# A minibinder against a Halobacteriales acetyltransferase

The starting design is an 83-residue minibinder that lays two helices against its target, a GNAT family acetyltransferase from Halobacteriales. All structures and effects on binding here are a model's predictions, not measurements.

Target: MHDSLSVRGAGGDDARAVQRVADAACHAVYDDILGPGVVDDIIVNWYDPDRLVADDIEPDARPFLVAAVDDAVVGFVEGVPDDDEADVAHLYRIYVHPDYWGDGVGRALLDRLEAVFRDRGFDRLRVSVFAENDVGVRFYESVGFGDRRTATDEQFDTERYEYEKSPG

Starting design: ERIYRIRVDEDLTLYLTIEEAVRLYEALDRYEEERAEDGDDDDSEEARFVSRLKRAVLNFLALFVLLNGGSGSSSYFRLNLRQ

The two are predicted to dock like this:
Amino acid sequence: MHDSLSVRGAGGDDARAVQRVADAACHAVYDDILGPGVVDDIIVNWYDPDRLVADDIEPDARPFLVAAVDDAVVGFVEGVPDDDEADVAHLYRIYVHPDYWGDGVGRALLDRLEAVFRDRGFDRLRVSVFAENDVGVRFYESVGFGDRRTATDEQFDTERYEYEKSPG
Amino acid sequence: ERIYRIRVDEDLTLYLTIEEAVRLYEALDRYEEERAEDGDDDDSEEARFVSRLKRAVLNFLALFVLLNGGSGSSSYFRLNLRQ
Repeated sequence: MHDSLSVRGAGGDDARAVQRVADAACHAVYDDILGPGVVDDIIVNWYDPDRLVADDIEPDARPFLVAAVDDAVVGFVEGVPDDDEADVAHLYRIYVHPDYWGDGVGRALLDRLEAVFRDRGFDRLRVSVFAENDVGVRFYESVGFGDRRTATDEQFDTERYEYEKSPG
Repeated sequence: ERIYRIRVDEDLTLYLTIEEAVRLYEALDRYEEERAEDGDDDDSEEARFVSRLKRAVLNFLALFVLLNGGSGSSSYFRLNLRQ
């Protein structure tokens, strides 16, 4: 863990840095699977800074946190309340810049997100991951997610695991 | 090799592997680039169908990558836990 690592709420001025983190992480993971052109198109359309500010960062109901090392954003996490169950929230997305993988940044982001949701009175934090994503499965189990169940994602018509934990 | 269902509209659903979806997306993207270079009109029924198909495939690939789901699904995390 870096001595200068901090986790804080995101502001509008963080949106470009969030895009850069997502870009680096997605290219590192998905270039060999999807090709860099497809990844570029995903980043441009799903990590557009103006949309991030309006849809993800400014809305209070969707906690959006950044991790910074020496004031440079190196990771982010976003959570979202469940549409139907008032005491349930979801880990929506979490990314860490590849240069900081293995340095505890993801755990620090998750710990702070859990604290935010606990302070807001949520009893459960859920996360979904494709059953074949061994890295994600191992990470979520290592950070205390359990109560695994199998679901079929209607959009993908494929198997995914859903995990829960109580926010610590 | 997993086959995924990609709903394009009420009348069209595709069943593709990830590799097939990528190849289709790239072919549709190239087709649109070639039409633009040739000055072809984007108002044709064919051009609108190609645009819808391309968008549906990219939406699927984006959700596959981001794991954010539509209505509050969780995100995929890539933490390097190298042993």

The binder's second helix supplies most of the interface: Ala62 sits against target Ile42 and Trp46, Val65 against target Tyr30, and Leu67 against target Phe130. Binder Phe60, Leu63 and Phe64 gather around target Phe156. From the first helix, Tyr25 reaches target Val38 and Asp41, while the binder's C-terminal loop rests on target Phe139.

## The two helices and the adjoining loop

The first candidate, Leu67Met/Leu79Lys, ranks better than the start and becomes the best design so far. Methionine keeps leucine's contact with target Phe130, while Lys79 turns a marginal contact into a salt bridge with target Asp83. The binder shifts, and its Asn68 gains a backbone hydrogen bond to target Asn133. The new charge pair may help, but neither mutation can be credited alone.

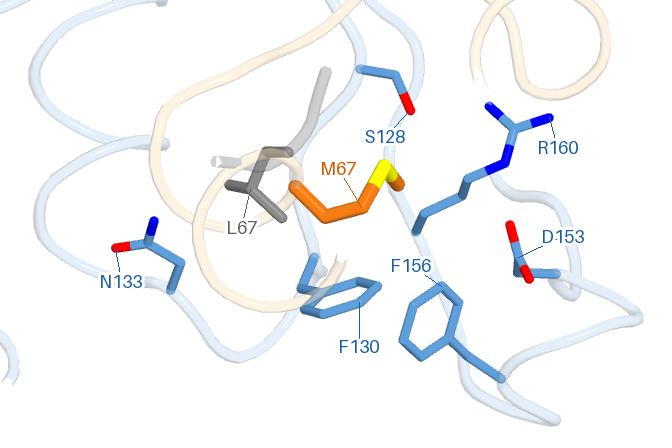
Leu67Met beside target Phe130 and Phe156, with the old side chain gray, the new one orange and target residues blue. The close-ups each come from a single predicted structure, whose polar contacts are dashed; only those that persist from model to model count as bonds in the text.

Ile18Tyr/Ala62Met ranks far worse than the best design so far. Binder Ile18 only grazes the target, whereas Ala62 nestles against target Ile42 and Trp46. After mutation the binder sits differently, and neither new residue holds a contact. Methionine may be too large for alanine's space, though the tyrosine could also contribute.

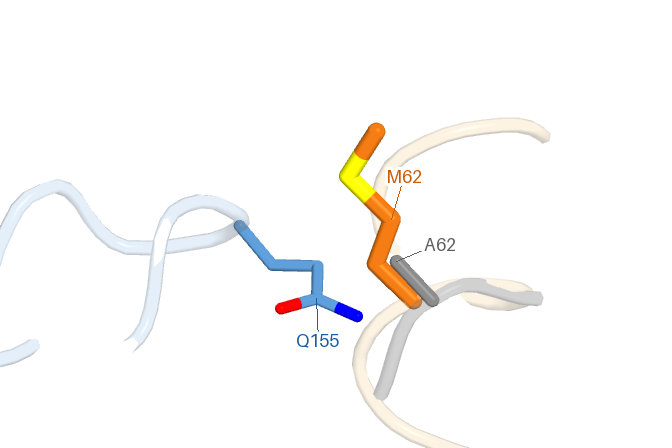
Ala62Met near target Gln155, with the old binder overlaid on the new pose.

With Tyr25Arg, the binder is far less likely to bind, by the model. Tyrosine lies against target Val38 and Asp41 and hydrogen-bonds to the latter; arginine offers only a salt bridge to Asp41. Binder Asn80 also loses a hydrogen bond to target Tyr92. Complementary charge apparently cannot replace the ring's packing.

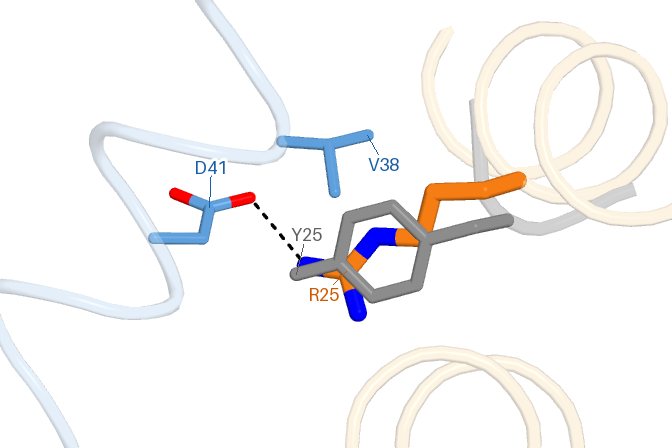
Tyr25Arg beside target Val38 and Asp41.

Asn68His/Ser71Thr ranks better, and both mutations are carried forward. Histidine retains asparagine's contact with target Tyr30 and backbone hydrogen bond to target Asn133, adding a hydrogen bond to the former and packing against the latter. Threonine preserves serine's backbone pairing with target Ser128 and adds a hydrogen bond to the backbone of target Tyr92. Both extend existing contacts, which plausibly explains their joint gain.

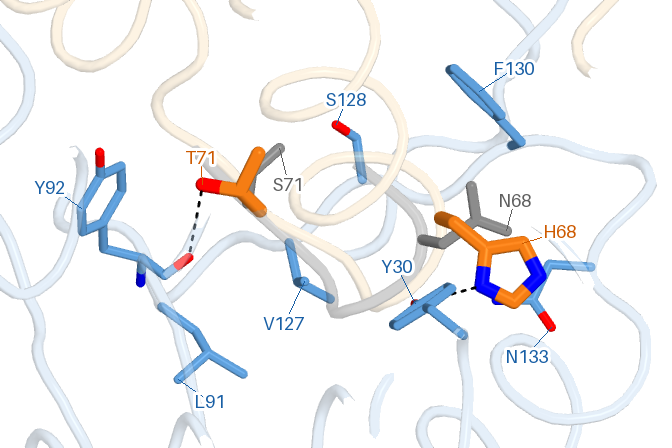
Asn68His/Ser71Thr among target Tyr30, Tyr92, Ser128 and Asn133.

The model ranks Arg5Leu/Tyr25Trp far worse. Binder Arg5 by now only brushes target Glu154 and Gln155, and leucine makes no lasting contact. Tryptophan loses tyrosine's hold on target Val38 and Asp41 as the binder shifts. Together with Tyr25Arg, this suggests that tyrosine's size and hydroxyl suit the site, although Arg5Leu may share the blame.

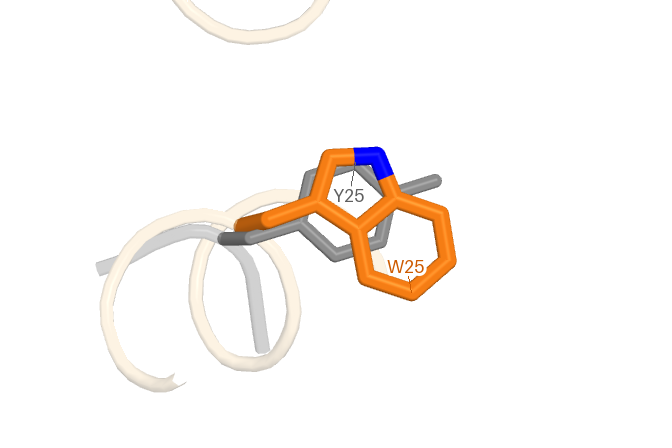
Tyr25Trp, with the old binder overlaid on the new pose and no target residue close enough to draw.

## The second helix and the target's aromatic surface

Phe60Glu/His68Thr ranks far worse than the best design so far. At position 60, ring packing against target Phe156 gives way to a hydrogen bond with target Gln155. Thr68 still hydrogen-bonds to target Tyr30 but lacks histidine's contacts with target Asn133. Either loss could account for the drop.

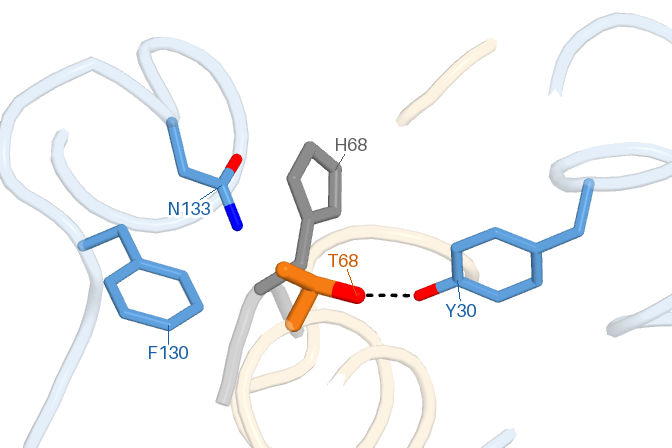
His68Thr beside target Tyr30, Phe130 and Asn133.

Leu66Glu makes binding far less likely, by the model. Leucine rests on target Tyr92, whereas glutamate, in a different binding arrangement, meets target Phe130 and forms a salt bridge with target Arg160. Burying a carboxylate is costly, which probably disfavors the original placement. A new salt bridge means little if the whole interface rearranges around it.

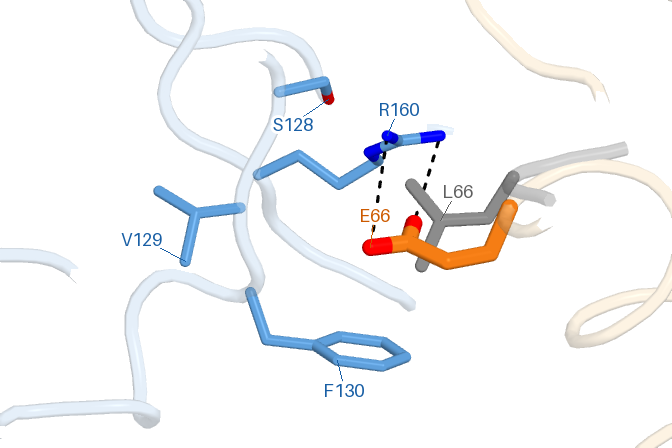
Leu66Glu near target Phe130 and Arg160, with the old binder overlaid on the new pose.

Thr71Tyr ranks worse. Threonine's hydrogen bonds to the backbones of target Tyr92 and Ser128 are exchanged for packing against target Val96 and Phe139. The binder shifts, and its Leu61 and Phe64 leave target Val38 and Phe130, respectively. The ring seems too bulky to sit where threonine does.

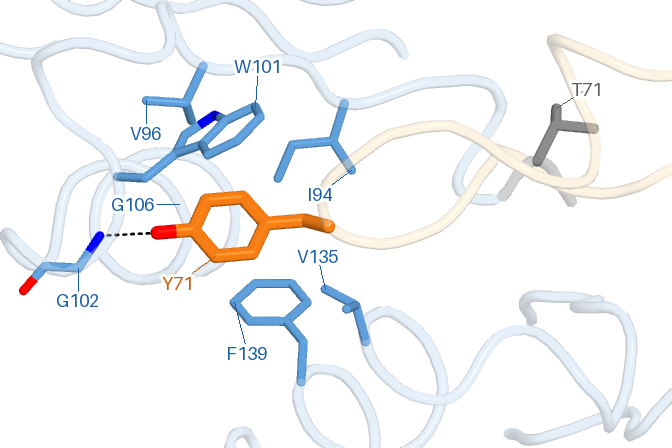
Thr71Tyr near target Val96 and Phe139, with the old binder overlaid on the new pose.

For Val65Gln/Phe77Tyr, the ranking is far worse. Binder Val65 touches target Tyr30 and makes a backbone hydrogen bond to it, while binder Phe77 lies against target Trp46 and Tyr92. Neither replacement finds a stable partner, and the binder docks differently. Both add size and polarity at hydrophobic contacts, so either could be responsible.

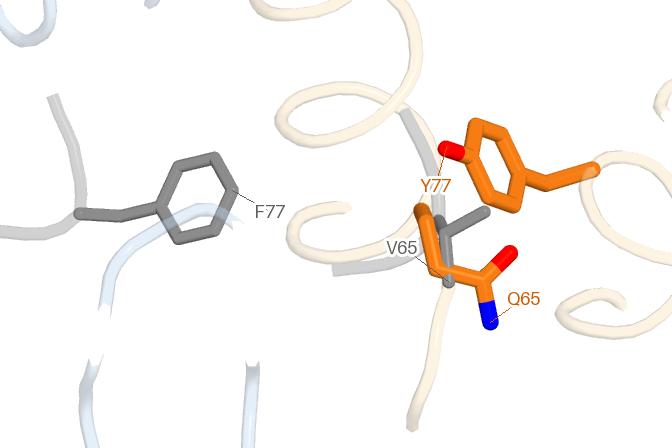
Val65Gln/Phe77Tyr, with the old binder overlaid on the new pose and no target residue close enough to draw.

Met67Leu/Thr71Pro is less likely to bind, by the model. Leucine still reaches target Phe130 and also touches target Phe156. Proline fits against target Leu91, Tyr92, Arg93 and Val127, but threonine's hydrogen bonds disappear. Having neither a hydroxyl nor a backbone NH, proline is the likelier cause, though this pair does not isolate it.

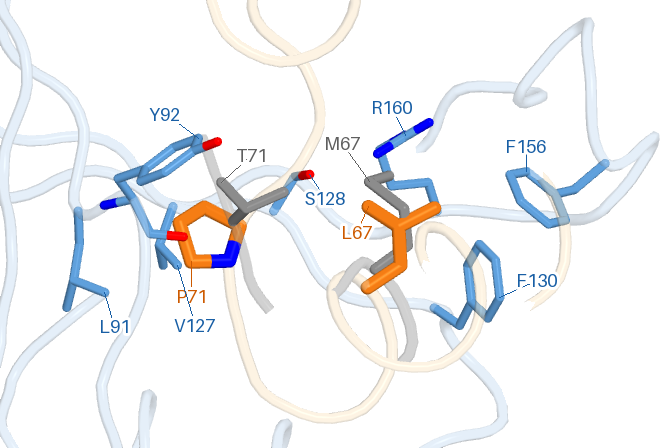
Met67Leu/Thr71Pro among target Tyr92, Ser128, Phe130 and Phe156.

## The C-terminal loop and the helix leading into it

Ser75Lys ranks better and joins the best design so far. Serine has no consistent partner, and lysine only skims target Asp83 and Asp84. Elsewhere, binder Tyr76 gains a hydrogen bond to the backbone of target Asp83, and binder Arg2 a salt bridge with target Asp157, while binder Arg78 loses one with target Asp153. Attraction to the acidic loop may help, but lysine's faint contacts do not fully explain the gain.

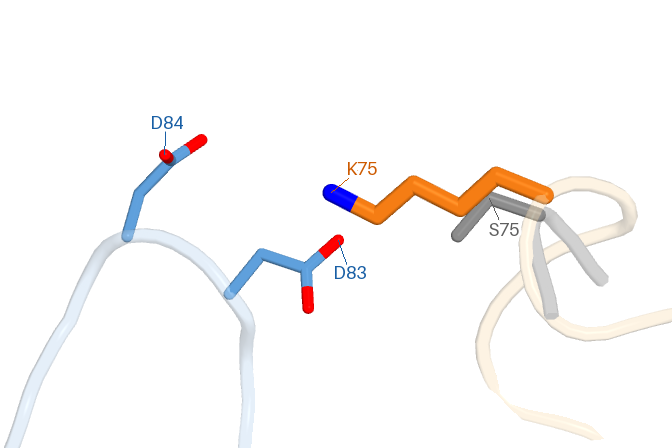
Ser75Lys beside target Asp83 and Asp84.

Against that design, Phe64Trp/Gly69Ser ranks far worse. The binder adopts another orientation: position 64 leaves target Phe130 and Phe156 for target Trp46, and position 69 trades a backbone hydrogen bond to target Tyr140 for a hydrogen bond to target Arg160. Both residues grow, so crowding is a plausible cause.

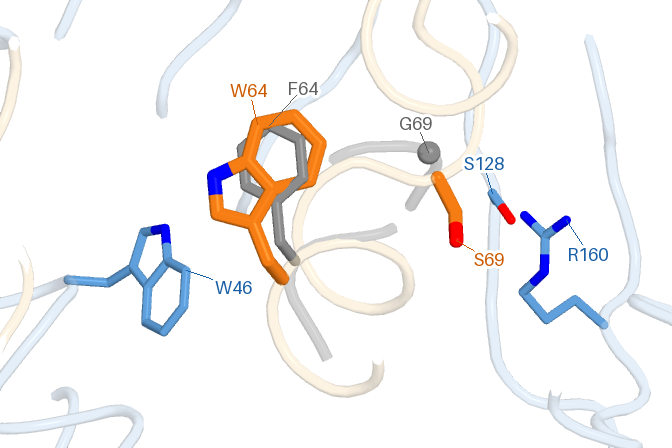
Phe64Trp/Gly69Ser near target Trp46, Ser128 and Arg160, with the old binder overlaid on the new pose.

By the model, Asn80Arg is far less likely to bind. Asparagine lies against target Asn45 and Trp46, hydrogen-bonding to the former. Arginine forms a salt bridge with target Asp56 but also approaches the positive charges of target Arg51 and Arg93. The binder shifts, and its Leu58 loses target Trp46. The long, charged side chain appears unable to reproduce asparagine's close fit.

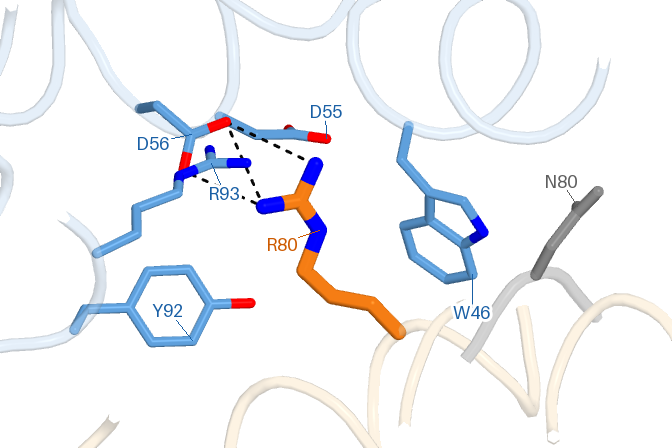
Asn80Arg near target Trp46, Asp56 and Arg93, with the old binder overlaid on the new pose.

Leu66Glu/Asn80Arg ranks far worse, as each mutation does alone. In the rearranged complex, Glu66 again abandons target Tyr92 for target Phe130 and Arg160, while Arg80 finds nothing to replace target Asn45 and Trp46. The opposite charges do not rescue each other.

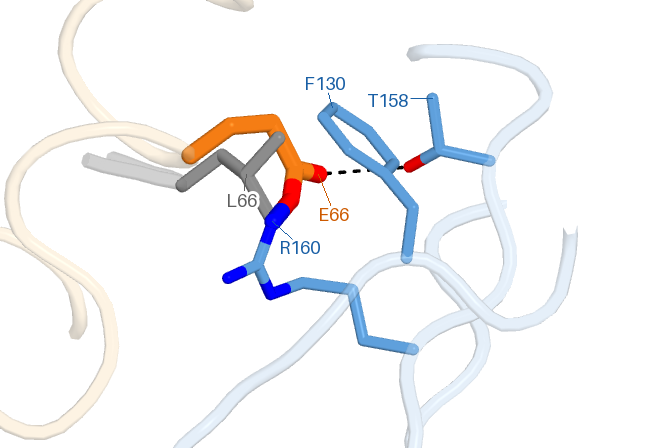
Leu66Glu near target Phe130, Thr158 and Arg160, with the old binder overlaid on the new pose.

The candidate Val65Met/Asn80Arg ranks far worse and sits differently. Methionine gives up valine's hold on target Tyr30 for a glancing contact with target Gln155, and position 80 loses its partners. Since Asn80Arg alone causes a large drop, this says little about methionine itself.

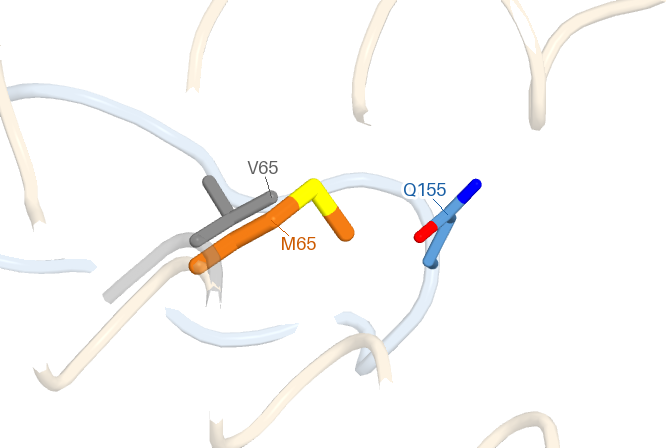
Val65Met near target Gln155, with the old binder overlaid on the new pose.

Phe64Trp/Val65Met leaves the design far less likely to bind, by the model. The binder reorients, with Trp64 on target Trp46 instead of Phe130 and Phe156, and Met65 detached from target Tyr30. Both replacements are hydrophobic, suggesting that shape matters here too, though neither is tested alone.

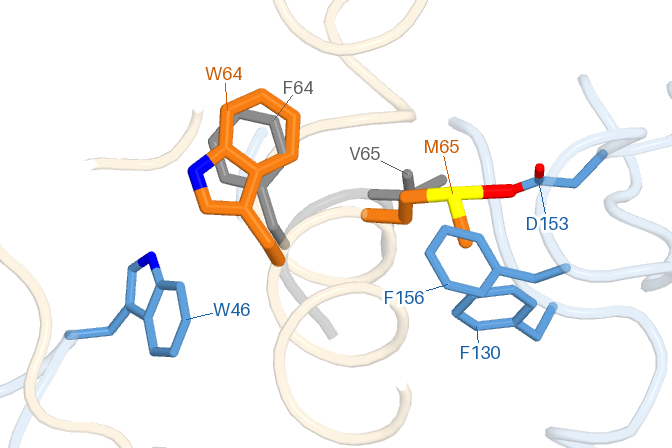
Phe64Trp/Val65Met near target Trp46, Phe130 and Phe156, with the old binder overlaid on the new pose.

## The whole interface

The best design overall carries Leu67Met/Asn68His/Ser71Thr/Ser75Lys/Leu79Lys. It ranks far better than the start, and its interface is predicted with confidence.

Final design: ERIYRIRVDEDLTLYLTIEEAVRLYEALDRYEEERAEDGDDDDSEEARFVSRLKRAVLNFLALFVLMHGGTGSSKYFRKNLRQ

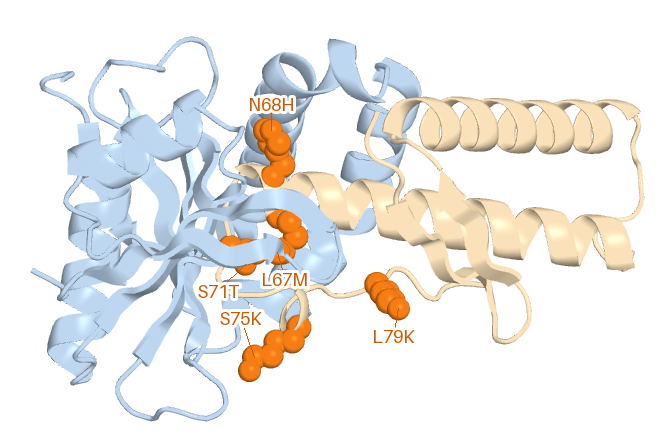
The final complex, with the target pale blue, the binder pale orange and side chains that differ from the start as orange spheres.

The predictions favor a closely fitted hydrophobic second helix: phenylalanines at binder positions 60 and 64 against target Phe156, a small Ala62 against target Ile42 and Trp46, a compact Val65 on target Tyr30, Leu66 on target Tyr92 and Met67 on target Phe130. Of these, only Leu66 is tested by a single mutation.

Around that core, they favor neutral residues that both pack and hydrogen-bond: binder Tyr25 at target Asp41, His68 between target Tyr30 and Asn133, Thr71 at the backbones of target Tyr92 and Ser128, and Asn80 at target Asn45. Lysine at binder position 75 is favored near the target's acidic Asp83 and Asp84.

They disfavor charge at binder position 66, arginine at 25 or 80, residues that forfeit the hydrogen bonds at 71 and, less certainly, extra bulk at 62, 64, 65 or 69. In these models, a salt bridge gained at the cost of a well-fitted contact is a poor trade.